An arginine stood at one edge of the binding site on 1,2-epoxyphenylacetyl-CoA isomerase, offering a positive charge beside a patch of isoleucines and a stretch of loops. The binder was a helical miniprotein of 77 residues. All structures and outcomes here were computed, not measured, with each effect judged by comparing predicted interfaces.

Target sequence: MNFKEITVEVRESVGILTLNAPETLNALTPGMVEEINEAIDYFAQNTRAMILSGAGRGFCSGASLNPSNPLTPMTADRDQRDIGLILENFLNPIMIKLKNLPIPWITAVRGSAAGFGASLALAGDMIIASENAAFIQIFSRIGLIPDGGATHILSRTIGRARTMELMLTGNRLSADKALNWGLINQVVSDDQLEAEAFKTALALANGPTVALSLIRKAVWAAVDANWESSLQTERELQKQAGQTADFDEGVAAFNEKRPATFSGQ

Starting binder: SIEDVRERMRELIEELKELVKELGPDSPSYFKAMYYVAFFEIEVEEVEDEDYLEDAVDSLEDSIEELEKEVERQRRQ

The predicted pose of the binder on its target:
């Protein structure tokens, strides 16, 4: 794979995807989106966990409203304008793919994650941030609404009042406050971000990958489900987890009083 | 100092605002420039990392240079 706007690395079954346009604070362009889609497909087939991060001092400043984007009719004519086409054709497919990823994945966030960049940062299964990281729901400052799943993620994570505060004002949410509010998992010193992210992802990569994938599916389903439906989902996915080689290994390791060595199958 | 960088950033943000006015909503770059104004107006006052702000200054300078060329092309047409 030969990428221009991202870098990819596989290390010990961890896929490391890094946004690599630091000169624009990693603004998403159509080219970068295409490369991300390709990298995610590759990691889904060839790794057991993924990290998403940004090169340079910022995570992702948002989606580019570049006039050369062939999927957006950015026109002064209000009646012809449909910014929703950016979401439909360009941004939402990434978020759907990430939700359906068959491996766990984390985000490693330094500096600002703004607009769609905040949605990417906050969509990780776990979120590790540098102490200098911040999340900005900038949309209302330019007359738009949050996208990339932000309204769904935030309202269900930090509650209605905090979500409204961030989204209606566009105010910067610091890493420390995001941690205090339960929006993210961990804050580390900036120089430890890569090491801590890799440590976390490696632990996931050494885990029972099929079972971890099914956990992701169950948790995502539970967000919008009633109690009885959630129990049924768990019942069906537990059947699948119990039919894996990793479950057999887990039982064997327990009986033999040794650590499990999971294969991801 | 960080305050010197903030003052430079404020100057560049104002310059960007003037370019947005000159571009007008018929320009393909208009909405990108508006987003940058909103984004950097938040960052200039709230970020405490001087090195980050220096990178933001570089990004602003590059954006302004690009947009000035677009404005000049519009004037010649």
């Amino acid at each position: 794979m030969n990428f221009k706007e991202i870098t990819v690395e596989v290390r010990e079954s961890v896929g490391i995807l890094t946004l690599n346009a630091p000169e624009t604070l990693n603004a998403l362009t159509p080219g970068m989106v295409e490369e991300i889609n390709e990298a995610i497909d590759y990691f889904a087939q060839n790794t057991r966990a993924m990290i998403l991060s940004g090169a340079g001092r910022g995570f992702c400043s948002g989606a580019s409203l570049n006039p050369s984007n062939p999927l957006t009719p950015m026109t002064a004519d209000r009646d012809q304008r449909d910014i929703g086409l950016i979401l439909e054709n360009f941004l939402n497919p990434i978020m759907i793919k990430l939700k359906n990823l068959p491996i766990p994945w984390i985000t490693a966030v330094r500096g600002s994650a703004a607009g769609f960049g905040a949605s990417l940062a906050l969509a990780g299964d776990m979120i590790i941030a540098s102490e200098n990281a911040a999340f900005i729901q900038i949309f209302s400052r330019i007359g738009l609404i949050p996208d990339g799943g932000a309204t769904h993620i935030l309202s269900r994570t930090i509650g209605r009042a905090r979500t409204m505060e961030l989204m209606l004002t566009g105010n910067r949410l610091s890493a420390d406050k995001a941690l205090n509010w339960g929006l993210i998992n961990q804050v580390v010193s900036d120089d430890q971000l890569e090491a801590e992210a890799f440590k976390t992802a490696l632990a996931l990569a050494n885990g029972p990958t099929v079972a971890l994938s099914l956990i992701r599916k169950a948790v995502w389903a539970a967000v919008d489900a009633n109690w009885e439906s959630s129990l049924q989902t768990e019942r069906e996915l537990q059947k699948q987890a119990g039919q894996t080689a990793d479950f057999d290994e887990g039982v064997a390791a327990f009986n033999e009083k040794r650590p499990a060595t999971f294969s991801g199958q | 100092s960080i305050e010197d960088v903030r003052e430079r950033m404020r100057e560049l943000i104002e310059e960007l605002k003037e370019l947005v006015k000159e571009l007008g909503p018929d320009s393909p770059s208009y909405f990108k420039a508006m987003y940058y104004v909103a984004f950097f107006e938040i960052e200039v006052e709230e970020v405490e990392d001087e090195d980050y702000l220096e990178d933001a200054v570089d990004s602003l300078e590059d954006s302004i240079e690009e947009l000035e060329k677009e404005v000049e092309r519009q004037r010649r047409q």

The starting design was the first incumbent, and each candidate was built on the incumbent of the moment. Mutations were always in the binder, and the residues they touched belonged to the target.

The first candidate had leucine in place of Pro25, valine in place of Pro28, histidine in place of Tyr52 and tyrosine in place of Asp55. The prolines lay near target Ala76 and Pro67, Tyr52 hydrogen-bonded to Ser112, and Asp55 formed a salt bridge with Arg57. It ranked far worse. Tyr55 found target Pro22 and Leu25, but the hydrogen bond and salt bridge were gone, probably a poor exchange.

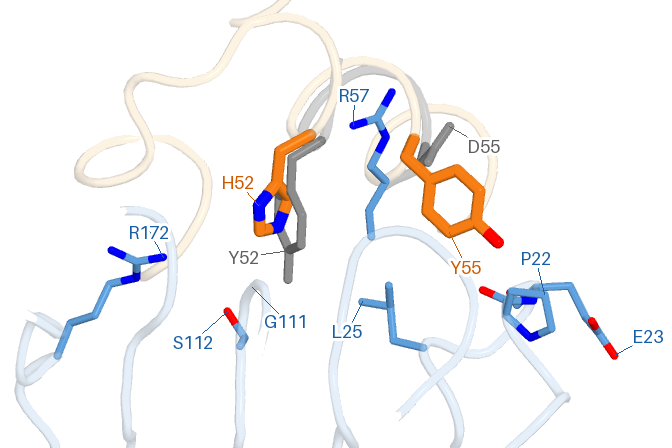
Histidine in place of Tyr52 and tyrosine in place of Asp55, near target Arg57 and Ser112, with old side chains gray, new ones orange and target residues blue. Dashes in these pictures mark polar contacts in a single prediction; a bond that most other predictions lack is treated as absent in the text.

Next came asparagine in place of Pro25, which grazed target Ala76, and glutamine in place of Glu46, which rested on Arg172. This came out far behind in the prediction. Gln46 gained hydrogen bonds to target Asn171 and the Arg172 backbone, so the new contacts did not explain the drop.

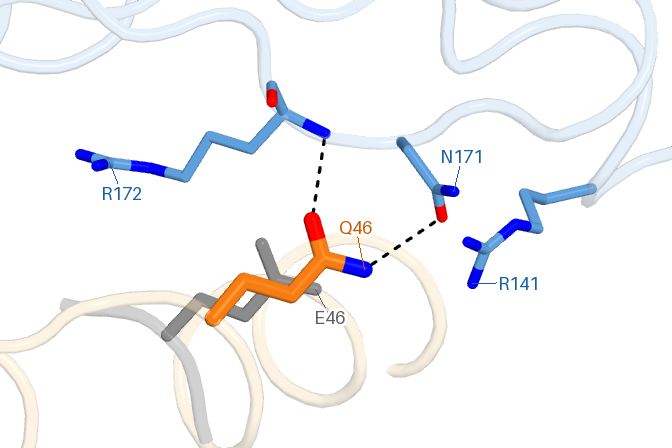
Glutamine in place of Glu46, with target Asn171 and Arg172.

Isoleucine in place of Lys32 was combined with tyrosine in place of Glu66 and glutamate in place of Lys69. Lys32 had only brushed target Leu65 and Asn66, and the others had no lasting contact. The candidate was superior by the score and became the incumbent. Ile32 settled against target Ala63 and Leu65, and Tyr66 against Asn66 and Pro67. Covering this loop with larger nonpolar surfaces plausibly helped, though no mutation was tested alone.

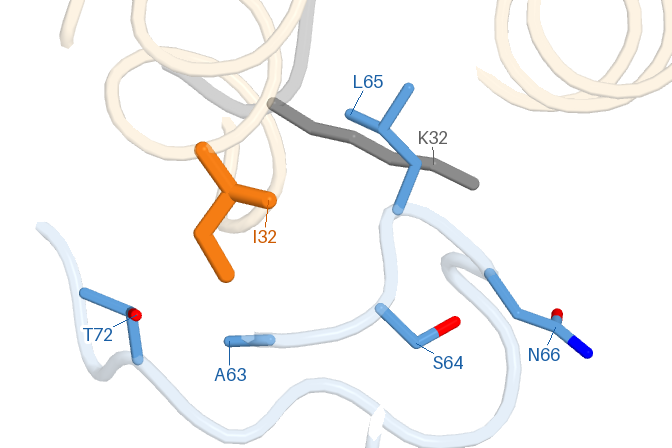
Isoleucine in place of Lys32, beside target Ala63 and Leu65.

The following candidate put proline in place of Phe31, which lay on target Met74 and Arg81, and alanine in place of Ser59, which lay on Thr24 and Leu25. It ranked better, and both mutations were kept. Pro31 touched target Met74 and Ile83, Ala59 retained serine's partners, and binder Pro28 and Tyr30 reached Pro73 and Met74. Proline is often tolerated at the start of a helix, and its compact ring may have let the neighbours approach.

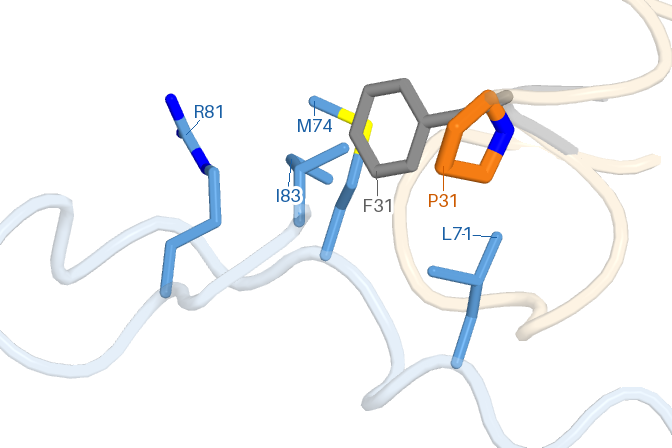
Proline in place of Phe31, with target Met74, Arg81 and Ile83.

Then came leucine in place of Ser29, methionine in place of Tyr35 and aspartate in place of Glu46. Ser29 skimmed target Leu65, Tyr35 hydrogen-bonded to the backbone of Ser61, Ala114 and Gly115, and Glu46 touched Arg172. The result was inferior by the score. Leu29 reached target Pro67, Asp46 stayed on Arg172, and Met35 lay against Ile138, Phe139 and Ile142. The added packing apparently fell short of repaying tyrosine's hydrogen bonds.

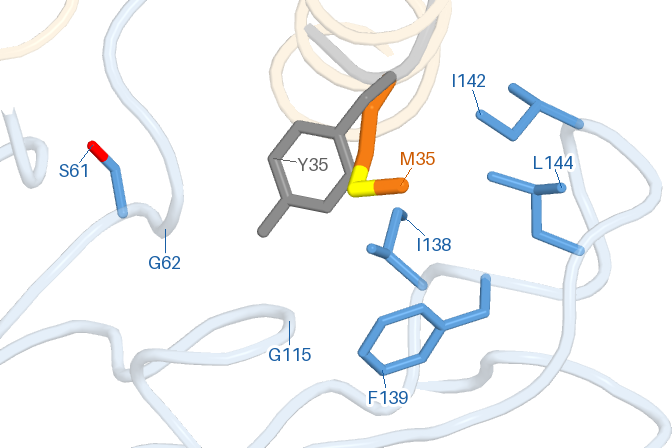
Methionine in place of Tyr35, among target Ser61, Ile138, Phe139 and Ile142.

Another candidate carried phenylalanine in place of Ala33, methionine in place of Phe39 and aspartate in place of Glu46. Ala33 was marginally in contact with target Leu65 and Glu46 met Arg172, while Phe39 nestled among Leu25, Ser61, Ser112, Ala114 and Ile138. It ranked far worse. The prediction could not place the binder reliably, leaving the loss of that well-enclosed ring as a suspected cause only.

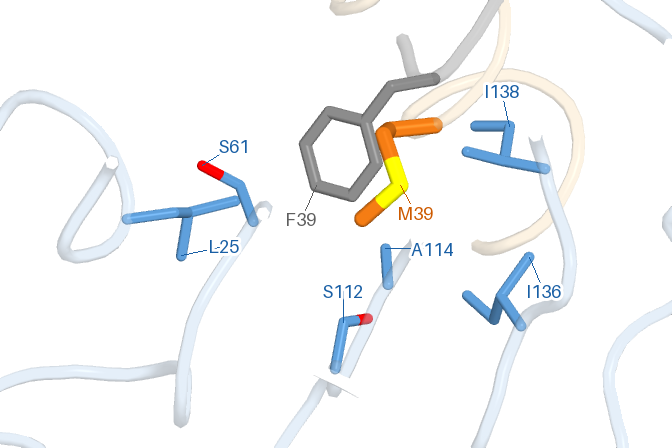
Methionine in place of Phe39, amid target Leu25, Ser61, Ala114 and Ile138.

Tryptophan in place of Glu43 arrived with methionine in place of Asp26, tyrosine in place of Asp51 and histidine in place of Asp62. Glu43 hydrogen-bonded to target Ser112 and paired with Arg172, Asp51 touched Arg57, and the other two sat loosely against loops. The candidate came out far behind, with no dependable binding geometry. Removing acids from beside both target arginines may have been costly.

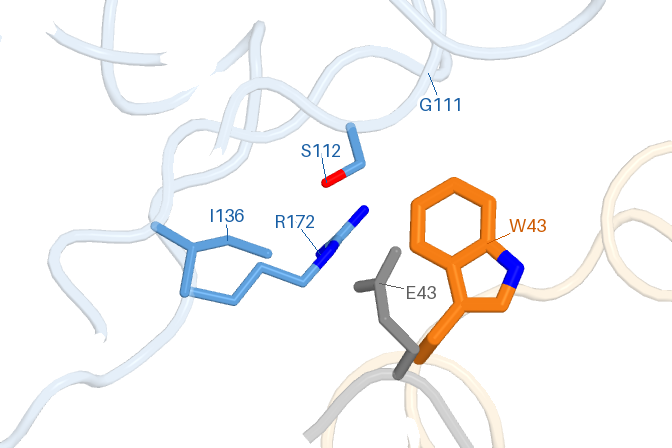
Tryptophan in place of Glu43, near target Ser112 and Arg172.

The next set was serine in place of Pro28, histidine in place of Tyr36 and phenylalanine in place of Glu43. Pro28 touched target Pro73, Tyr36 hydrogen-bonded to Ser61 and the Ala63 backbone, and Glu43 bridged Ser112 and Arg172. It was far inferior by the score. The binder shifted, with His36 moving to target Leu65 through Pro67, Phe43 leaning on Leu25 and Ser28 hardly engaging. The lost polar links had probably held the helix in register.

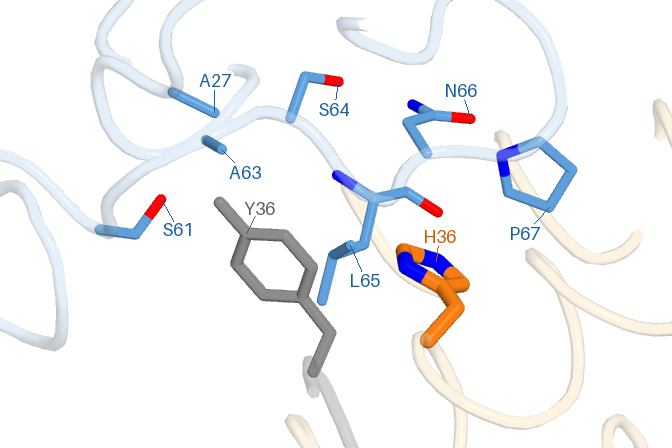
Histidine in place of Tyr36, along target Ser61, Ala63, Leu65 and Pro67.

Methionine in place of Glu43, the partner of target Ser112 and Arg172, was tried with leucine in place of Met34, which touched Ile142, and valine in place of Ile64, which had no regular partner. This ranked far worse. Leu34 kept its contact and Val64 gained none, whereas Met43 traded both polar interactions for target Leu25. That made the missing carboxylate the likeliest cause.

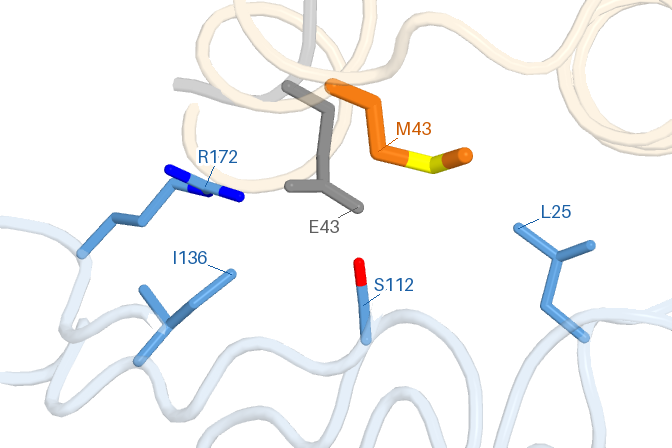
Methionine in place of Glu43, with target Leu25, Ser112 and Arg172.

A further candidate had histidine in place of Ile32, leucine in place of Tyr35 and leucine in place of Ala38. Ile32 covered target Ala63 through Leu65 and Leu71, Tyr35 made its backbone hydrogen bonds, and Ala38 grazed Ile138, Arg141 and Ile142. It came out behind in the prediction. Leu38 packed more firmly, but His32 lost target Leu71, Leu35 reached only Ile142, and binder Tyr36 lost its bonds to Ser61. The helix seemed less well anchored.

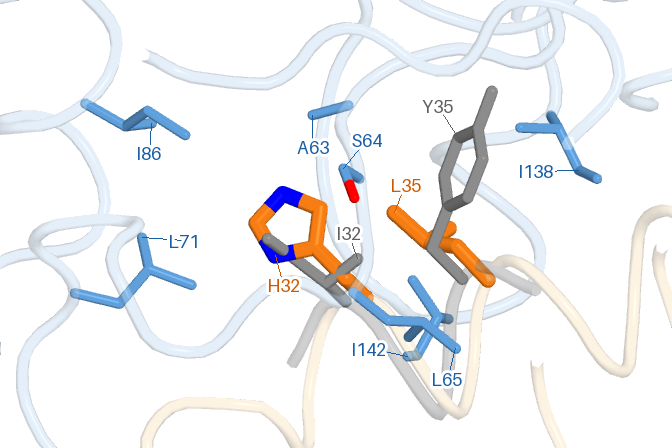
Leucine in place of Tyr35 and histidine in place of Ile32, near target Ala63, Leu65 and Ile142.

Valine in place of Phe39 accompanied glutamine in place of Pro25 and phenylalanine in place of Tyr66. Phe39 filled its hollow by target Leu25 and Ala114, Pro25 made a backbone hydrogen bond with Met74, and Tyr66 bonded to the Leu65 backbone. The candidate was far inferior, and its placement was too uncertain to read contacts. Valine may have left the hollow underfilled, although phenylalanine also lacked tyrosine's hydroxyl.

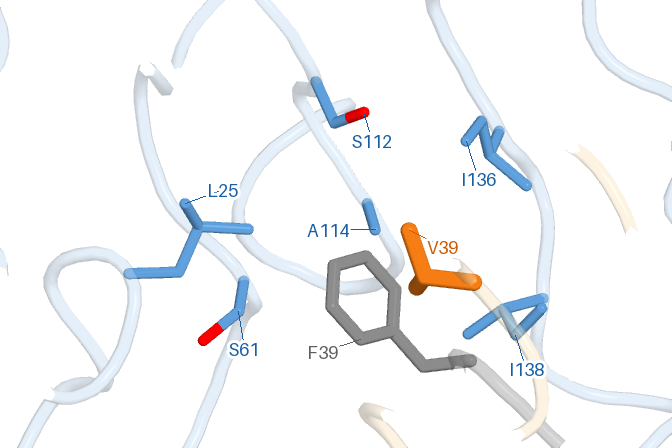
Valine in place of Phe39, surrounded by target Leu25, Ser61, Ala114 and Ile138.

Then glutamate in place of Pro31, leucine in place of Ile32, histidine in place of Tyr35 and methionine in place of Tyr66 were combined. Pro31 touched target Met74 and Ile83, Ile32 and Tyr66 flanked Leu65, and Tyr35 bonded to Ser61, Ala114 and Gly115. It ranked worse. Glu31 added target Leu144, but Leu32 covered less, Met66 lost a hydrogen bond and His35 kept only Ser61. Several modest losses probably accumulated.

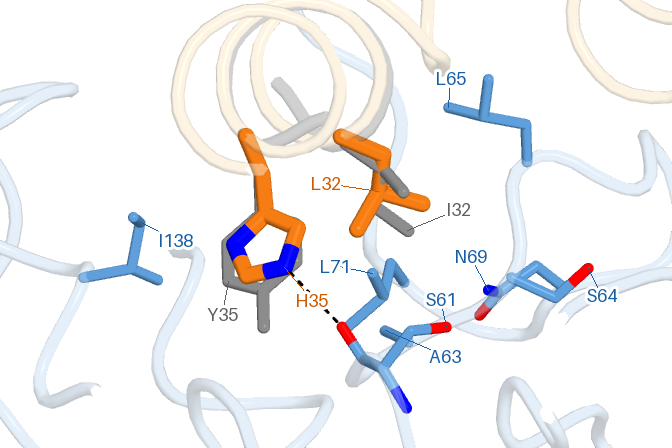
Histidine in place of Tyr35 and leucine in place of Ile32, by target Ser61, Ala63 and Leu65.

Phenylalanine in place of Tyr36 came with glutamate in place of Asp26 and tryptophan in place of Tyr52. The tyrosines hydrogen-bonded to target Ser61 and Ala63 and to Ser112, respectively, while Asp26 hovered near Ala76. This came out far behind. Glu26 touched target Ala76, Phe36 packed without hydrogen bonds, and Trp52 bonded to the Arg57 backbone instead of Ser112. Aromatic bulk apparently could not replace well-placed hydroxyls.

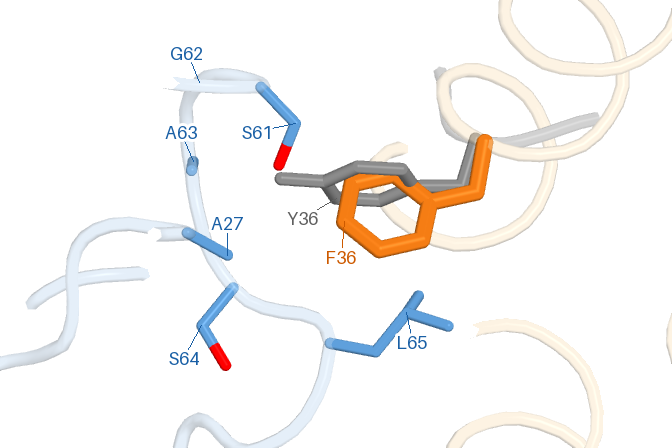
Phenylalanine in place of Tyr36, next to target Ser61, Ala63 and Leu65.

Leucine in place of Ser29, methionine in place of Tyr35 and aspartate in place of Glu46 returned, now with valine in place of Asp62. The first three sat by target Leu65, Ser61 and Arg172 as before, and Asp62 only skirted Glu23 and Thr24. The candidate was superior by the score and became the incumbent. Val62 packed against target Thr24, Leu29 against Leu65 and Pro67, and Met35 against Ile138, Phe139 and Ile142. Since the other three mutations had come out behind on the same incumbent, valine made the difference, perhaps by removing an acid near target Glu23 while adding nonpolar contact.

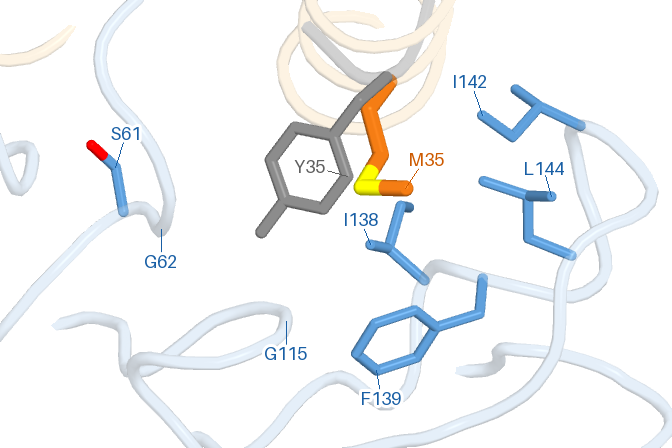
Methionine in place of Tyr35, facing target Ile138, Phe139 and Ile142.

Lysine in place of Glu43 was then joined by methionine in place of Ile32, threonine in place of Asp49 and leucine in place of Glu70. Glu43 held target Ser112 and Arg172, Ile32 touched Ala63 and Leu65, Asp49 hydrogen-bonded to Asn132, and Glu70 lay on Pro67. It ranked far worse. Met32 and Leu70 kept those contacts, while Thr49 lost its partner. Lys43 still bonded to target Ser112 but put a positive charge near Arg172, which a new salt bridge from binder Asp46 apparently could not offset.

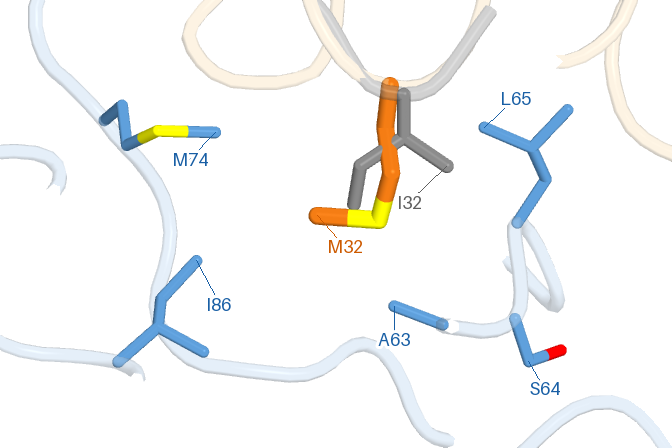
Methionine in place of Ile32, against target Ala63 and Leu65.

The best design was therefore the one that introduced Val62. It carried Leu29, Pro31, Ile32, Met35, Asp46, Ala59, Val62, Tyr66 and Glu69, ranked far better than the start, and had a confidently predicted interface.

Final binder: SIEDVRERMRELIEELKELVKELGPDSPLYPIAMMYVAFFEIEVEDVEDEDYLEDAVDALEVSIEYLEEEVERQRRQ

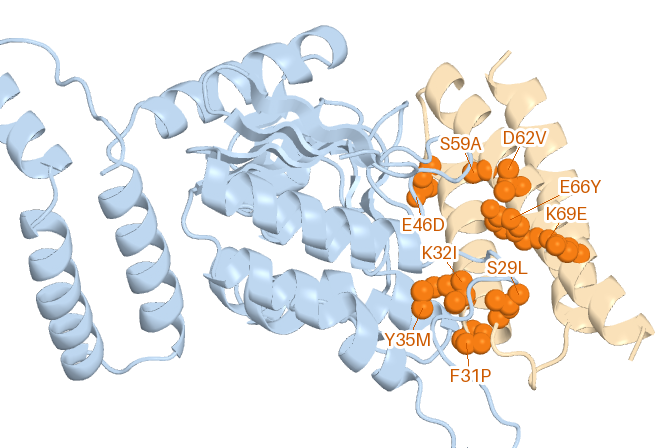
The whole final complex, with the target pale blue, the binder pale orange and side chains differing from the start as orange spheres.

The predictions favored a binder with a large aromatic ring at position 39, between target Leu25 and Ala114, and glutamate at 43, serving Ser112 and Arg172. They also favored tyrosines at 36 and 52 for hydrogen bonds to target Ser61 and Ser112, and an acid at 55 beside Arg57. Around these, the preferred designs placed Pro31 on target Met74 and Ile83, Ile32 and Tyr66 on the Leu65 loop, and valine rather than an acid at 62, against Thr24. Position 35 could hold tyrosine or, in the right company, methionine against target Ile138 and Phe139. The changes to avoid were nonpolar or positive side chains at 43, smaller ones at 39, loss of the hydroxyl at 36 or 52, and replacement of Pro25, though each was tested only alongside other mutations.